# Changes to a nanobody designed against chemocyanin

The target is chemocyanin from *Lilium longiflorum*.

Target sequence: VVYTVGDGGGWTFGTSGWPAGKTFRAGDVLVFKYNPAVHNVVSVPAGGYKSCTASPGSRVFKSGDDRITLSRGTNYFICSVPGHCQGGLKIAVTAA

Starting nanobody, numbered sequentially along the chain: QVQLVETGGGLVQPGGSLRLSCTASGFTLSSYQMNWVRQAPGKGLEWLSSILPEGGRTLYADSVKGRFTISRDNAKNTLYLQMNSLQPDDTAVYFCAKSDYSSPSGGYDYWGQGTQVTVSS

Here is the predicted structure of the unmutated complex.
Amino acid sequence: VVYTVGDGGGWTFGTSGWPAGKTFRAGDVLVFKYNPAVHNVVSVPAGGYKSCTASPGSRVFKSGDDRITLSRGTNYFICSVPGHCQGGLKIAVTAA
Amino acid sequence: QVQLVETGGGLVQPGGSLRLSCTASGFTLSSYQMNWVRQAPGKGLEWLSSILPEGGRTLYADSVKGRFTISRDNAKNTLYLQMNSLQPDDTAVYFCAKSDYSSPSGGYDYWGQGTQVTVSS
Repeated sequence: VVYTVGDGGGWTFGTSGWPAGKTFRAGDVLVFKYNPAVHNVVSVPAGGYKSCTASPGSRVFKSGDDRITLSRGTNYFICSVPGHCQGGLKIAVTAA
Repeated sequence: QVQLVETGGGLVQPGGSLRLSCTASGFTLSSYQMNWVRQAPGKGLEWLSSILPEGGRTLYADSVKGRFTISRDNAKNTLYLQMNSLQPDDTAVYFCAKSDYSSPSGGYDYWGQGTQVTVSS
């Protein structure tokens, strides 16, 4: 299944609650839509999600229309632009 | 050539106020997210505040929320940080910095040499 993160609102502040009430499976695709002059998308481990930090070697997506396939387990994504993750631009998505 | 120059630092007593300025050249300040960060002696960099392009949404670290205010003057291409209720642990070198959107760690691609703020009784 393909999901657009945040639905019509896209990847922006306030999107962290978007996964609630949805069922995800490994192989499902998340589409992150946003203005790439404002945001990015970084896949992080659980610790980075909690602390809003990403390792220097982490993969950064910044196209404004990123398609990311879910792995089994909990997938964590943040915006690493300073202050954005702390301001709530992060999601955790658990896929079966 | 991109350049950022911070001014307005100094010595202030606890409870006091300072306003920092950061003048940008070589780019239009309002087209990018601009940030204030600080580095206390022997510590790493601490993000304090940001102002986003266009609509000017502001963000603050919990440690400064309610005490510091970020703003900009687009006509002067200048970023400001109004700092109120300063305490000794606010002592640091303060930098303005332009966001680097391609960095996974949320880094900065340009910043100035900084301005020293010392809060001492």

All structures and effects below are computed predictions, plausible but untested by experiment.

## Step 1: Q33W and G106Q

Binder Gln33, in CDR1, hydrogen-bonds to the target's His84 and Pro82 backbone, while Gly106 in CDR3 grazes target Ser80. Enlarging both is predicted to diminish binding, so the starting sequence remains the working design. No reliable pose emerges. Tryptophan probably cannot reproduce glutamine's hydrogen bonds, though either change could be responsible.

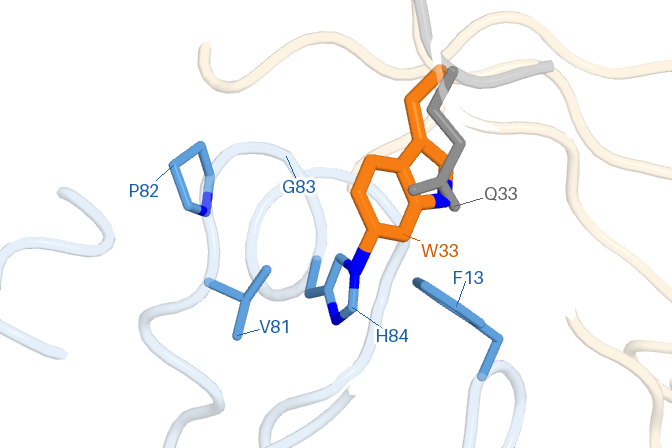
Q33W overlaid near target Phe13, Pro82 and His84, with the old side chain gray, the new one orange and target residues blue. Dashes in these pictures mark polar contacts in a single prediction; the text counts only contacts that most of the models share.

## Step 2: Q33Y, S50L and S102V

The binder's hydrogen-bonding Gln33 becomes tyrosine. Two serines also change: Ser50 in CDR2, which brushes target Pro82, and Ser102 in CDR3, which brushes target Val60 and Lys62. Predicted binding diminishes, and the changes are dropped. The binder cannot be placed with confidence; losing Gln33 is again a possible cause.

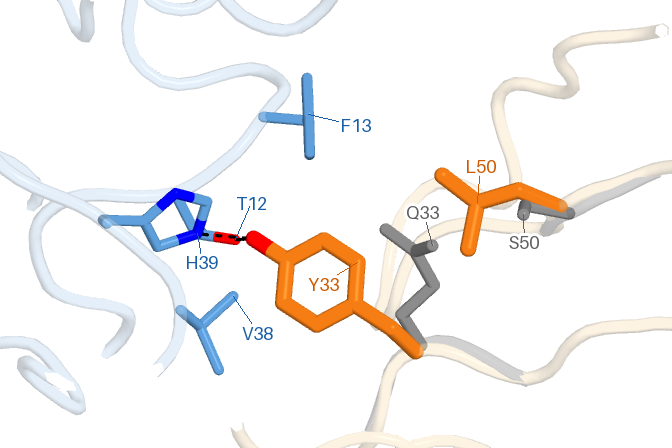
Q33Y and S50L overlaid near target Thr12, Phe13, Val38 and His39.

## Step 3: R57M and S99T

Binder Arg57, in CDR2, lies against target Phe13, and Ser99 in CDR3 only skims target Val81 and Pro82. The pair is predicted to boost binding and enters the working design.

Met57 and Thr99 keep the same partners, but the pose shifts. The backbones of binder Pro104 and Ser105 gain hydrogen bonds to target Asn40 and Ser80, respectively, while binder Leu52 and Tyr101 lose some contacts. Uncharged methionine may suit the phenyl ring better, although its share is not isolated.

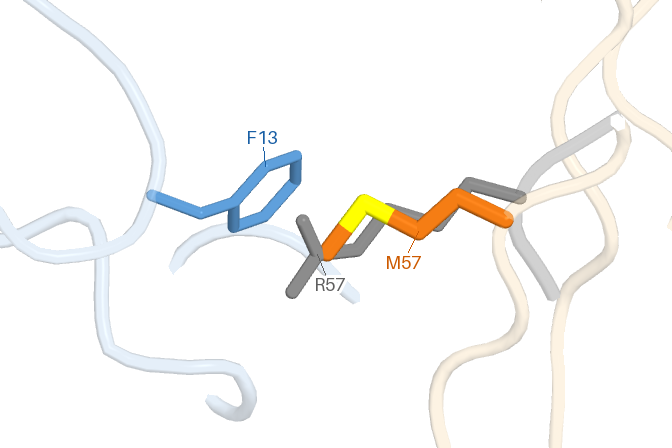
R57M beside target Phe13.

## Step 4: S50V and S105L

Binder Ser50 grazes target Pro82, and Ser105 in CDR3 bonds through its backbone to target Ser80. Predicted binding is about the same, so neither change is kept. Leu105 retains that bond and reaches target Val42 and Val60, while binder Val50 remains marginal. The added packing may be worth little here, or the changes may offset each other.

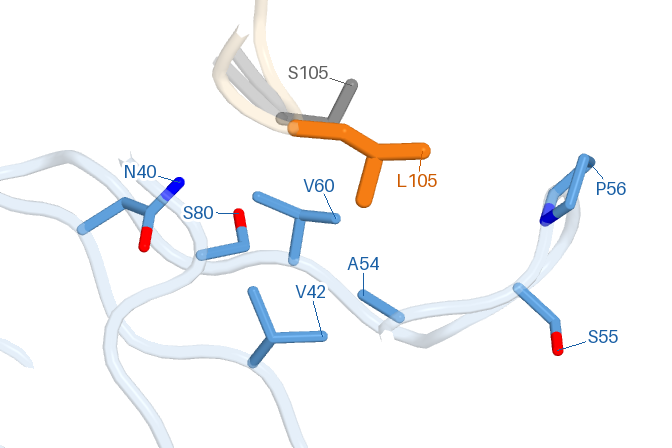
S105L among target Val42, Pro56, Val60 and Ser80.

## Step 5: S31D and T58K

Neither Ser31 in the binder's CDR1 nor Thr58 in CDR2 has a lasting target contact. Introducing charges leaves predicted binding essentially unchanged, and the working design stands. The new side chains also find no steady partner, which probably explains the indifference.

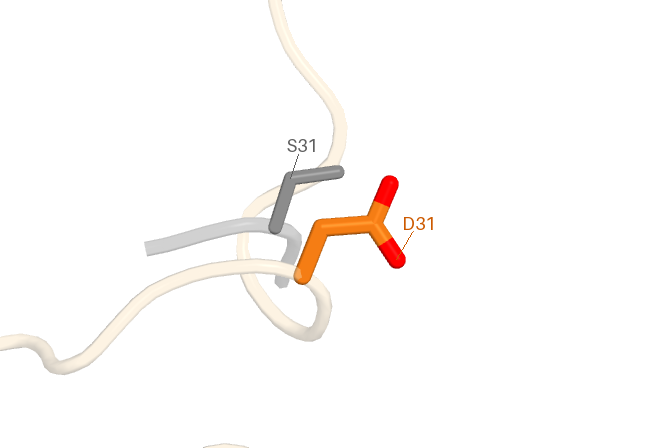
S31D, with no target residue close enough to draw.

## Step 6: S105K and Y108M

Binder Ser105 makes its backbone bond to target Ser80, and Tyr108, also in CDR3, rests on target Pro82. These changes are predicted to diminish binding and are set aside.

Lys105 adds hydrogen bonds to target Asn40, Ala54 and Ser55. Binder Met108 still meets target Pro82, but framework Trp47 loses it. Aromatic rings stack well on proline, so poorer cover there may outweigh the new bonds.

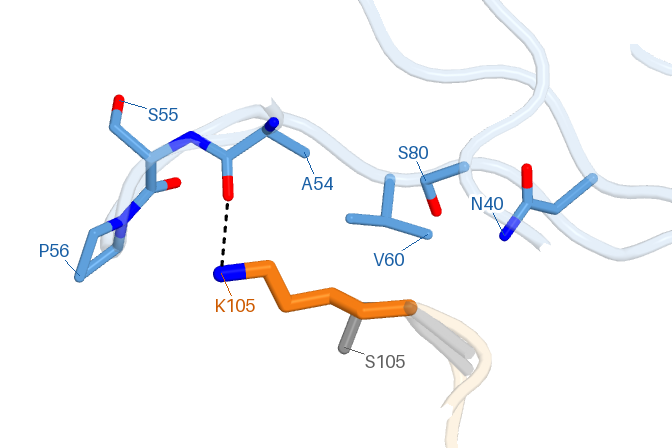
S105K with target Asn40, Ala54, Ser55, Val60 and Ser80.

## Step 7: L52N, T99M and P104N

Binder Leu52, in CDR2, touches target Phe13. In CDR3, Thr99 skims target Val81 and Pro82, and the Pro104 backbone bonds to target Asn40. Predicted binding diminishes sharply, and all are discarded. With no dependable pose, contacts cannot explain the drop. Lost nonpolar packing or a looser loop without proline could contribute.

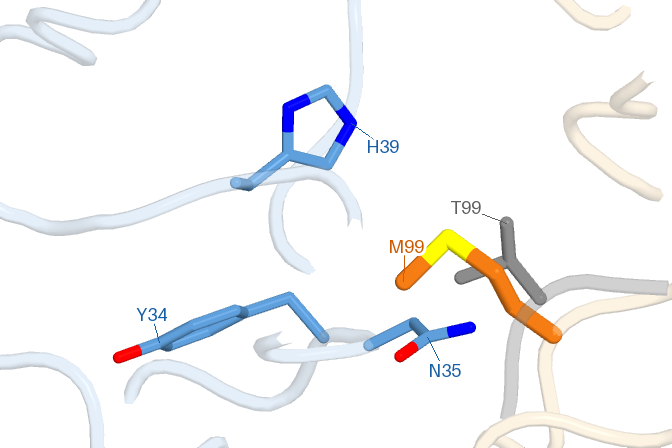
T99M overlaid near target Tyr34, Asn35 and His39.

## Step 8: M57L and T99V

Binder Met57 leans on target Phe13, while binder Thr99 just reaches target Val81 and Pro82. Computed binding holds level, and the working design is retained. Leu57 keeps the ring contact, and Val99 settles against target Val81. Nonpolar replacements of similar size appear to be tolerated.

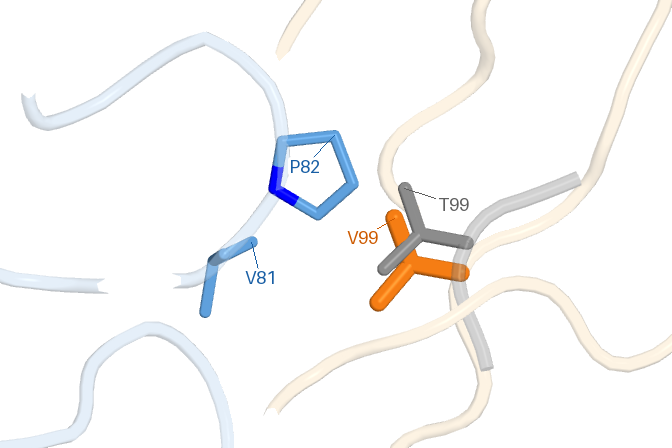
T99V beside target Val81 and Pro82.

## Step 9: Q33M, L59Y and Y101I

Binder Gln33 bonds to target Pro82 and His84, Leu59 in CDR2 covers target Phe13 and His84, and Tyr101 in CDR3 meets target Ala37. The combination is predicted to diminish binding greatly and is rejected. Its pose is uncertain. Methionine lacks glutamine's amide, which fits the earlier losses, but the other changes may matter as much.

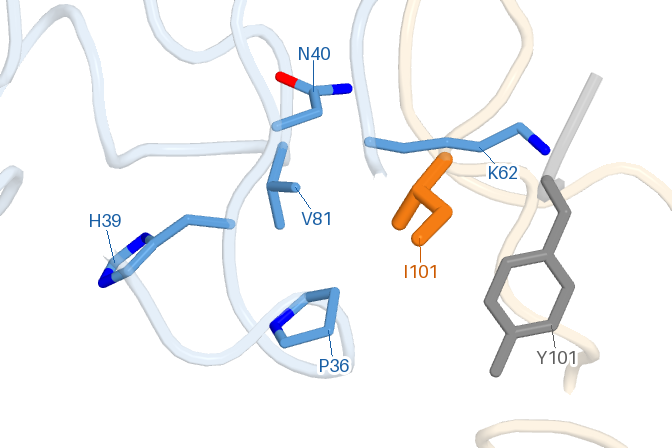
Y101I overlaid near target Pro36, His39, Asn40, Lys62 and Val81.

## Step 10: S103D and S105L

In the binder's CDR3, Ser103 brushes target Lys62 and Ser105 bonds to target Ser80. A boost in binding is predicted, and both changes are carried forward.

Leu105 gives up the bond and lies across target Ala54, Ser55 and Pro56. Binder Asp103 only grazes target Ser80, and binder Tyr101 regains target Val38. Burying leucine on this loop plausibly helps. However, S105L sits differently and brings no net gain in step 4, so its companion change seems to matter.

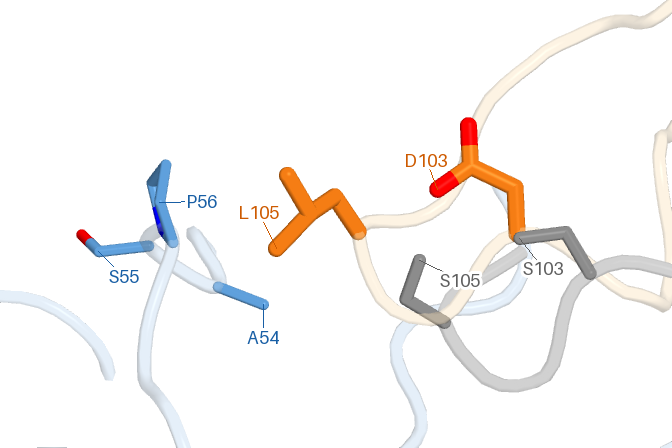
S105L and S103D overlaid, with target Ala54, Ser55 and Pro56.

## Step 11: L29I, S31D and T58K

The binder's Leu29 and Ser31 in CDR1 and Thr58 in CDR2 all lack persistent target contacts. Predicted binding scarcely moves, and nothing is adopted. The replacements likewise stay out of the interface, consistent with step 5.

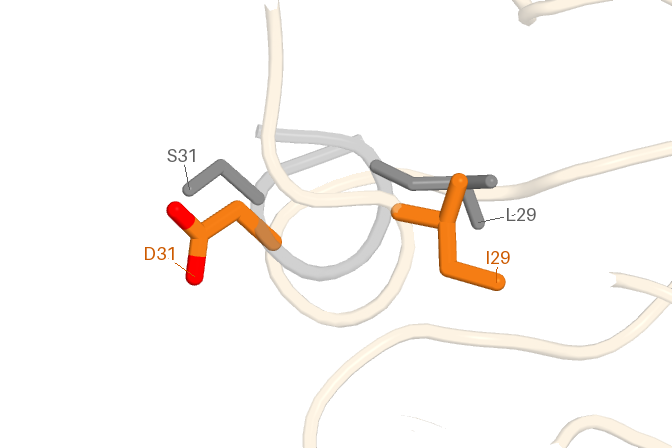
L29I and S31D, with no target residue within drawing range.

## Step 12: S31D, Y32A and E54D

Binder Ser31 and Tyr32 in CDR1 and Glu54 in CDR2 have no steady hold on the target. This set is predicted to boost binding slightly and joins the working design. None of the new residues engages the target, though binder Thr99 now rests on target Pro82. A small indirect loop adjustment is possible, but the contacts do not identify its source.

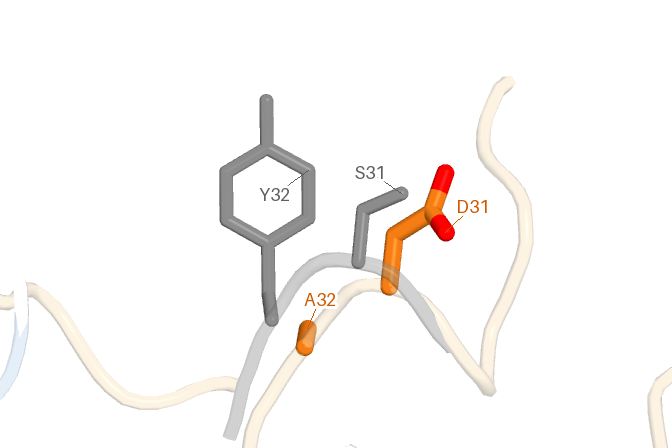
S31D and Y32A, with no target residue near enough to show.

## Step 13: L59Q and P104N

Binder Leu59 spans target Phe13, Gly83 and His84. Binder Pro104 touches target Val60 and bonds through its backbone to target Ser80. Modelled binding is greatly diminished, so both residues stay as they were.

Gln59 keeps only target Phe13, and the Asn104 backbone bonds to target Asn40 instead. Neighbouring CDR3 residues lose target Ala54, Val81 and Pro82. The polar replacements probably cost both nonpolar coverage and loop shape.

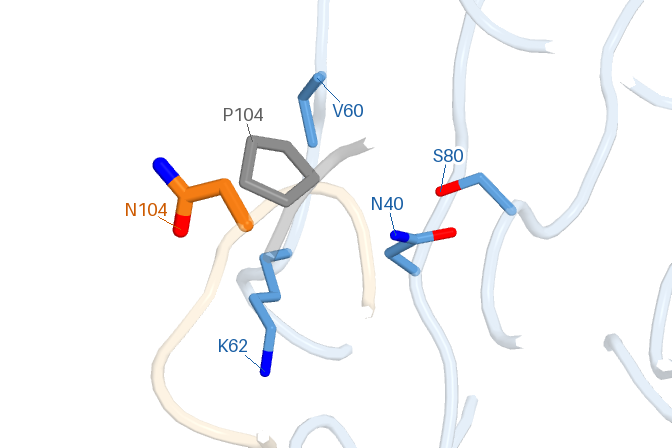
P104N with target Asn40, Val60, Lys62 and Ser80.

## Step 14: D103Q and P104I

Binder Asp103 skims target Ser80, while binder Pro104 bonds to that serine and touches target Val60. The pair is predicted to diminish binding and is dropped.

Gln103 brushes target Lys62. Ile104 keeps target Val60, but its backbone bond moves to target Asn40, and binder Leu105 slides from target Ala54 and Ser55 toward Val42 and Val60. This suggests that proline offers a backbone shape that hydrophobicity alone cannot replace.

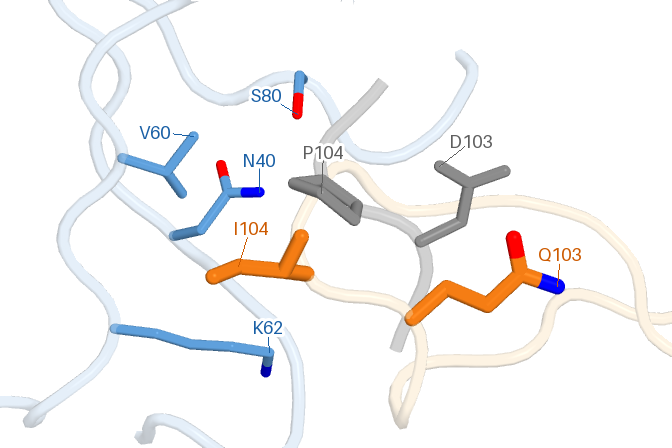
P104I and D103Q with target Asn40, Val60, Lys62 and Ser80.

## Step 15: T99F and L105Q

Binder Thr99 sits on target Pro82, and binder Leu105 covers target Ala54 through Pro56. Predicted binding diminishes steeply, leaving the working design in place. Phe99 touches target Val81 and Pro82, Gln105 loses target Ala54, and binder Tyr101 loses its backbone bond to target Lys62. Crowding at 99, polarity at 105, or both may be responsible.

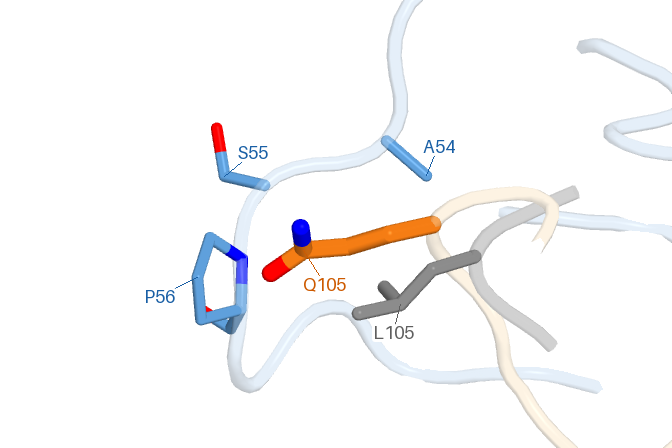
L105Q against target Ala54, Ser55 and Pro56.

## Step 16: M57R and L105S

Binder Met57, on target Phe13, and binder Leu105, on target Ala54 through Pro56, revert to their starting identities. The reversal is predicted to diminish binding and is not kept. Arg57 still meets the ring, while Ser105 trades the loop packing for a backbone bond to target Ser80. At least one of the nonpolar side chains therefore seems useful.

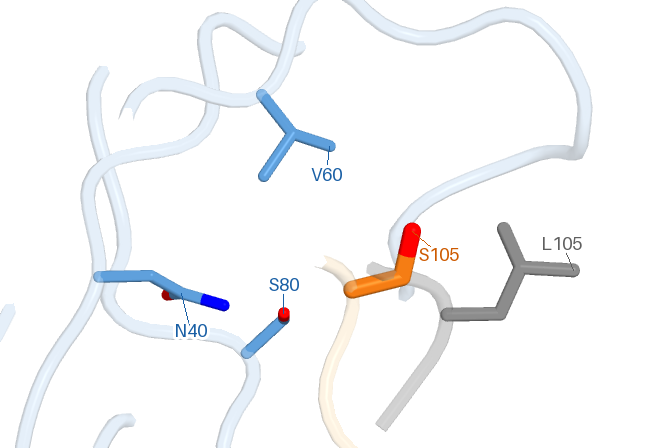
L105S overlaid near target Asn40, Val60 and Ser80.

## Step 17: Y101M and L105T

Binder Tyr101 contacts target Val38 and Val81, with a backbone bond to target Lys62, and binder Leu105 covers target Ala54 through Pro56. Binding is expected to diminish, and the changes are discarded. Met101 keeps both valines and adds target His39 but lacks the bond, while Thr105 reaches only target Pro56. The lost bond and the shorter reach may both contribute.

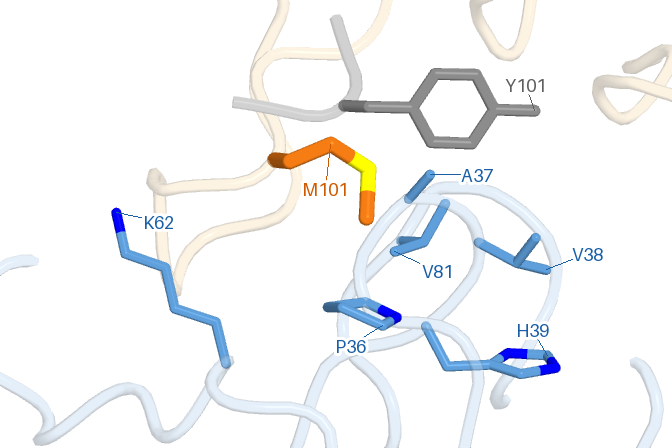
Y101M among target Val38, His39, Lys62 and Val81.

## The resulting design

The best design comes from step 12 and carries S31D, Y32A, E54D, R57M, S99T, S103D and S105L. Its predicted binding is far better than that of the start, with moderate confidence in the modelled interface.

Final sequence: QVQLVETGGGLVQPGGSLRLSCTASGFTLSDAQMNWVRQAPGKGLEWLSSILPDGGMTLYADSVKGRFTISRDNAKNTLYLQMNSLQPDDTAVYFCAKTDYSDPLGGYDYWGQGTQVTVSS

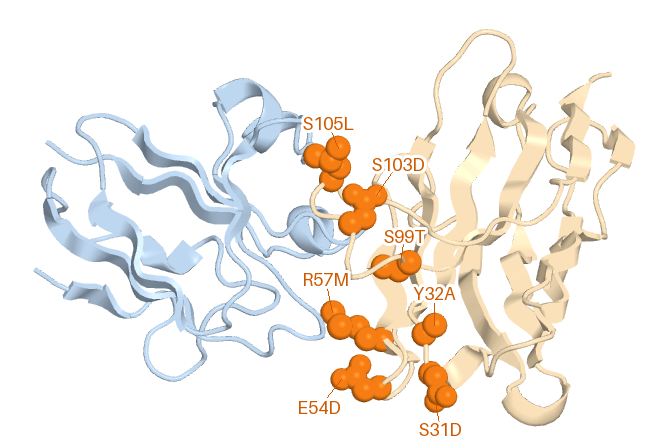
The final complex, with the target pale blue, the binder pale orange and changed side chains as orange spheres.

## What chemocyanin wants from a binder

The predictions favor nonpolar cover of target Phe13 by binder Leu52, Leu59 and methionine or leucine at 57. Around target Pro82 and His84, they favor the binder's aromatic Trp47 and Tyr108, a hydrogen-bonding Gln33, and a compact threonine or valine at 99.

Along CDR3, they favor Tyr101 against target Val38 and Val81, a rigid Pro104 by target Val60, and Leu105 on the target's Ala54 to Pro56 loop, with binder Asp103 alongside. Binder positions 29, 31 and 58 appear tolerant.

The predictions argue against replacing binder Gln33, Tyr101 or Pro104, adding bulk at 99, or putting polar side chains at 52, 59 or 105. Because every step combines changes, these preferences for individual positions remain inferences.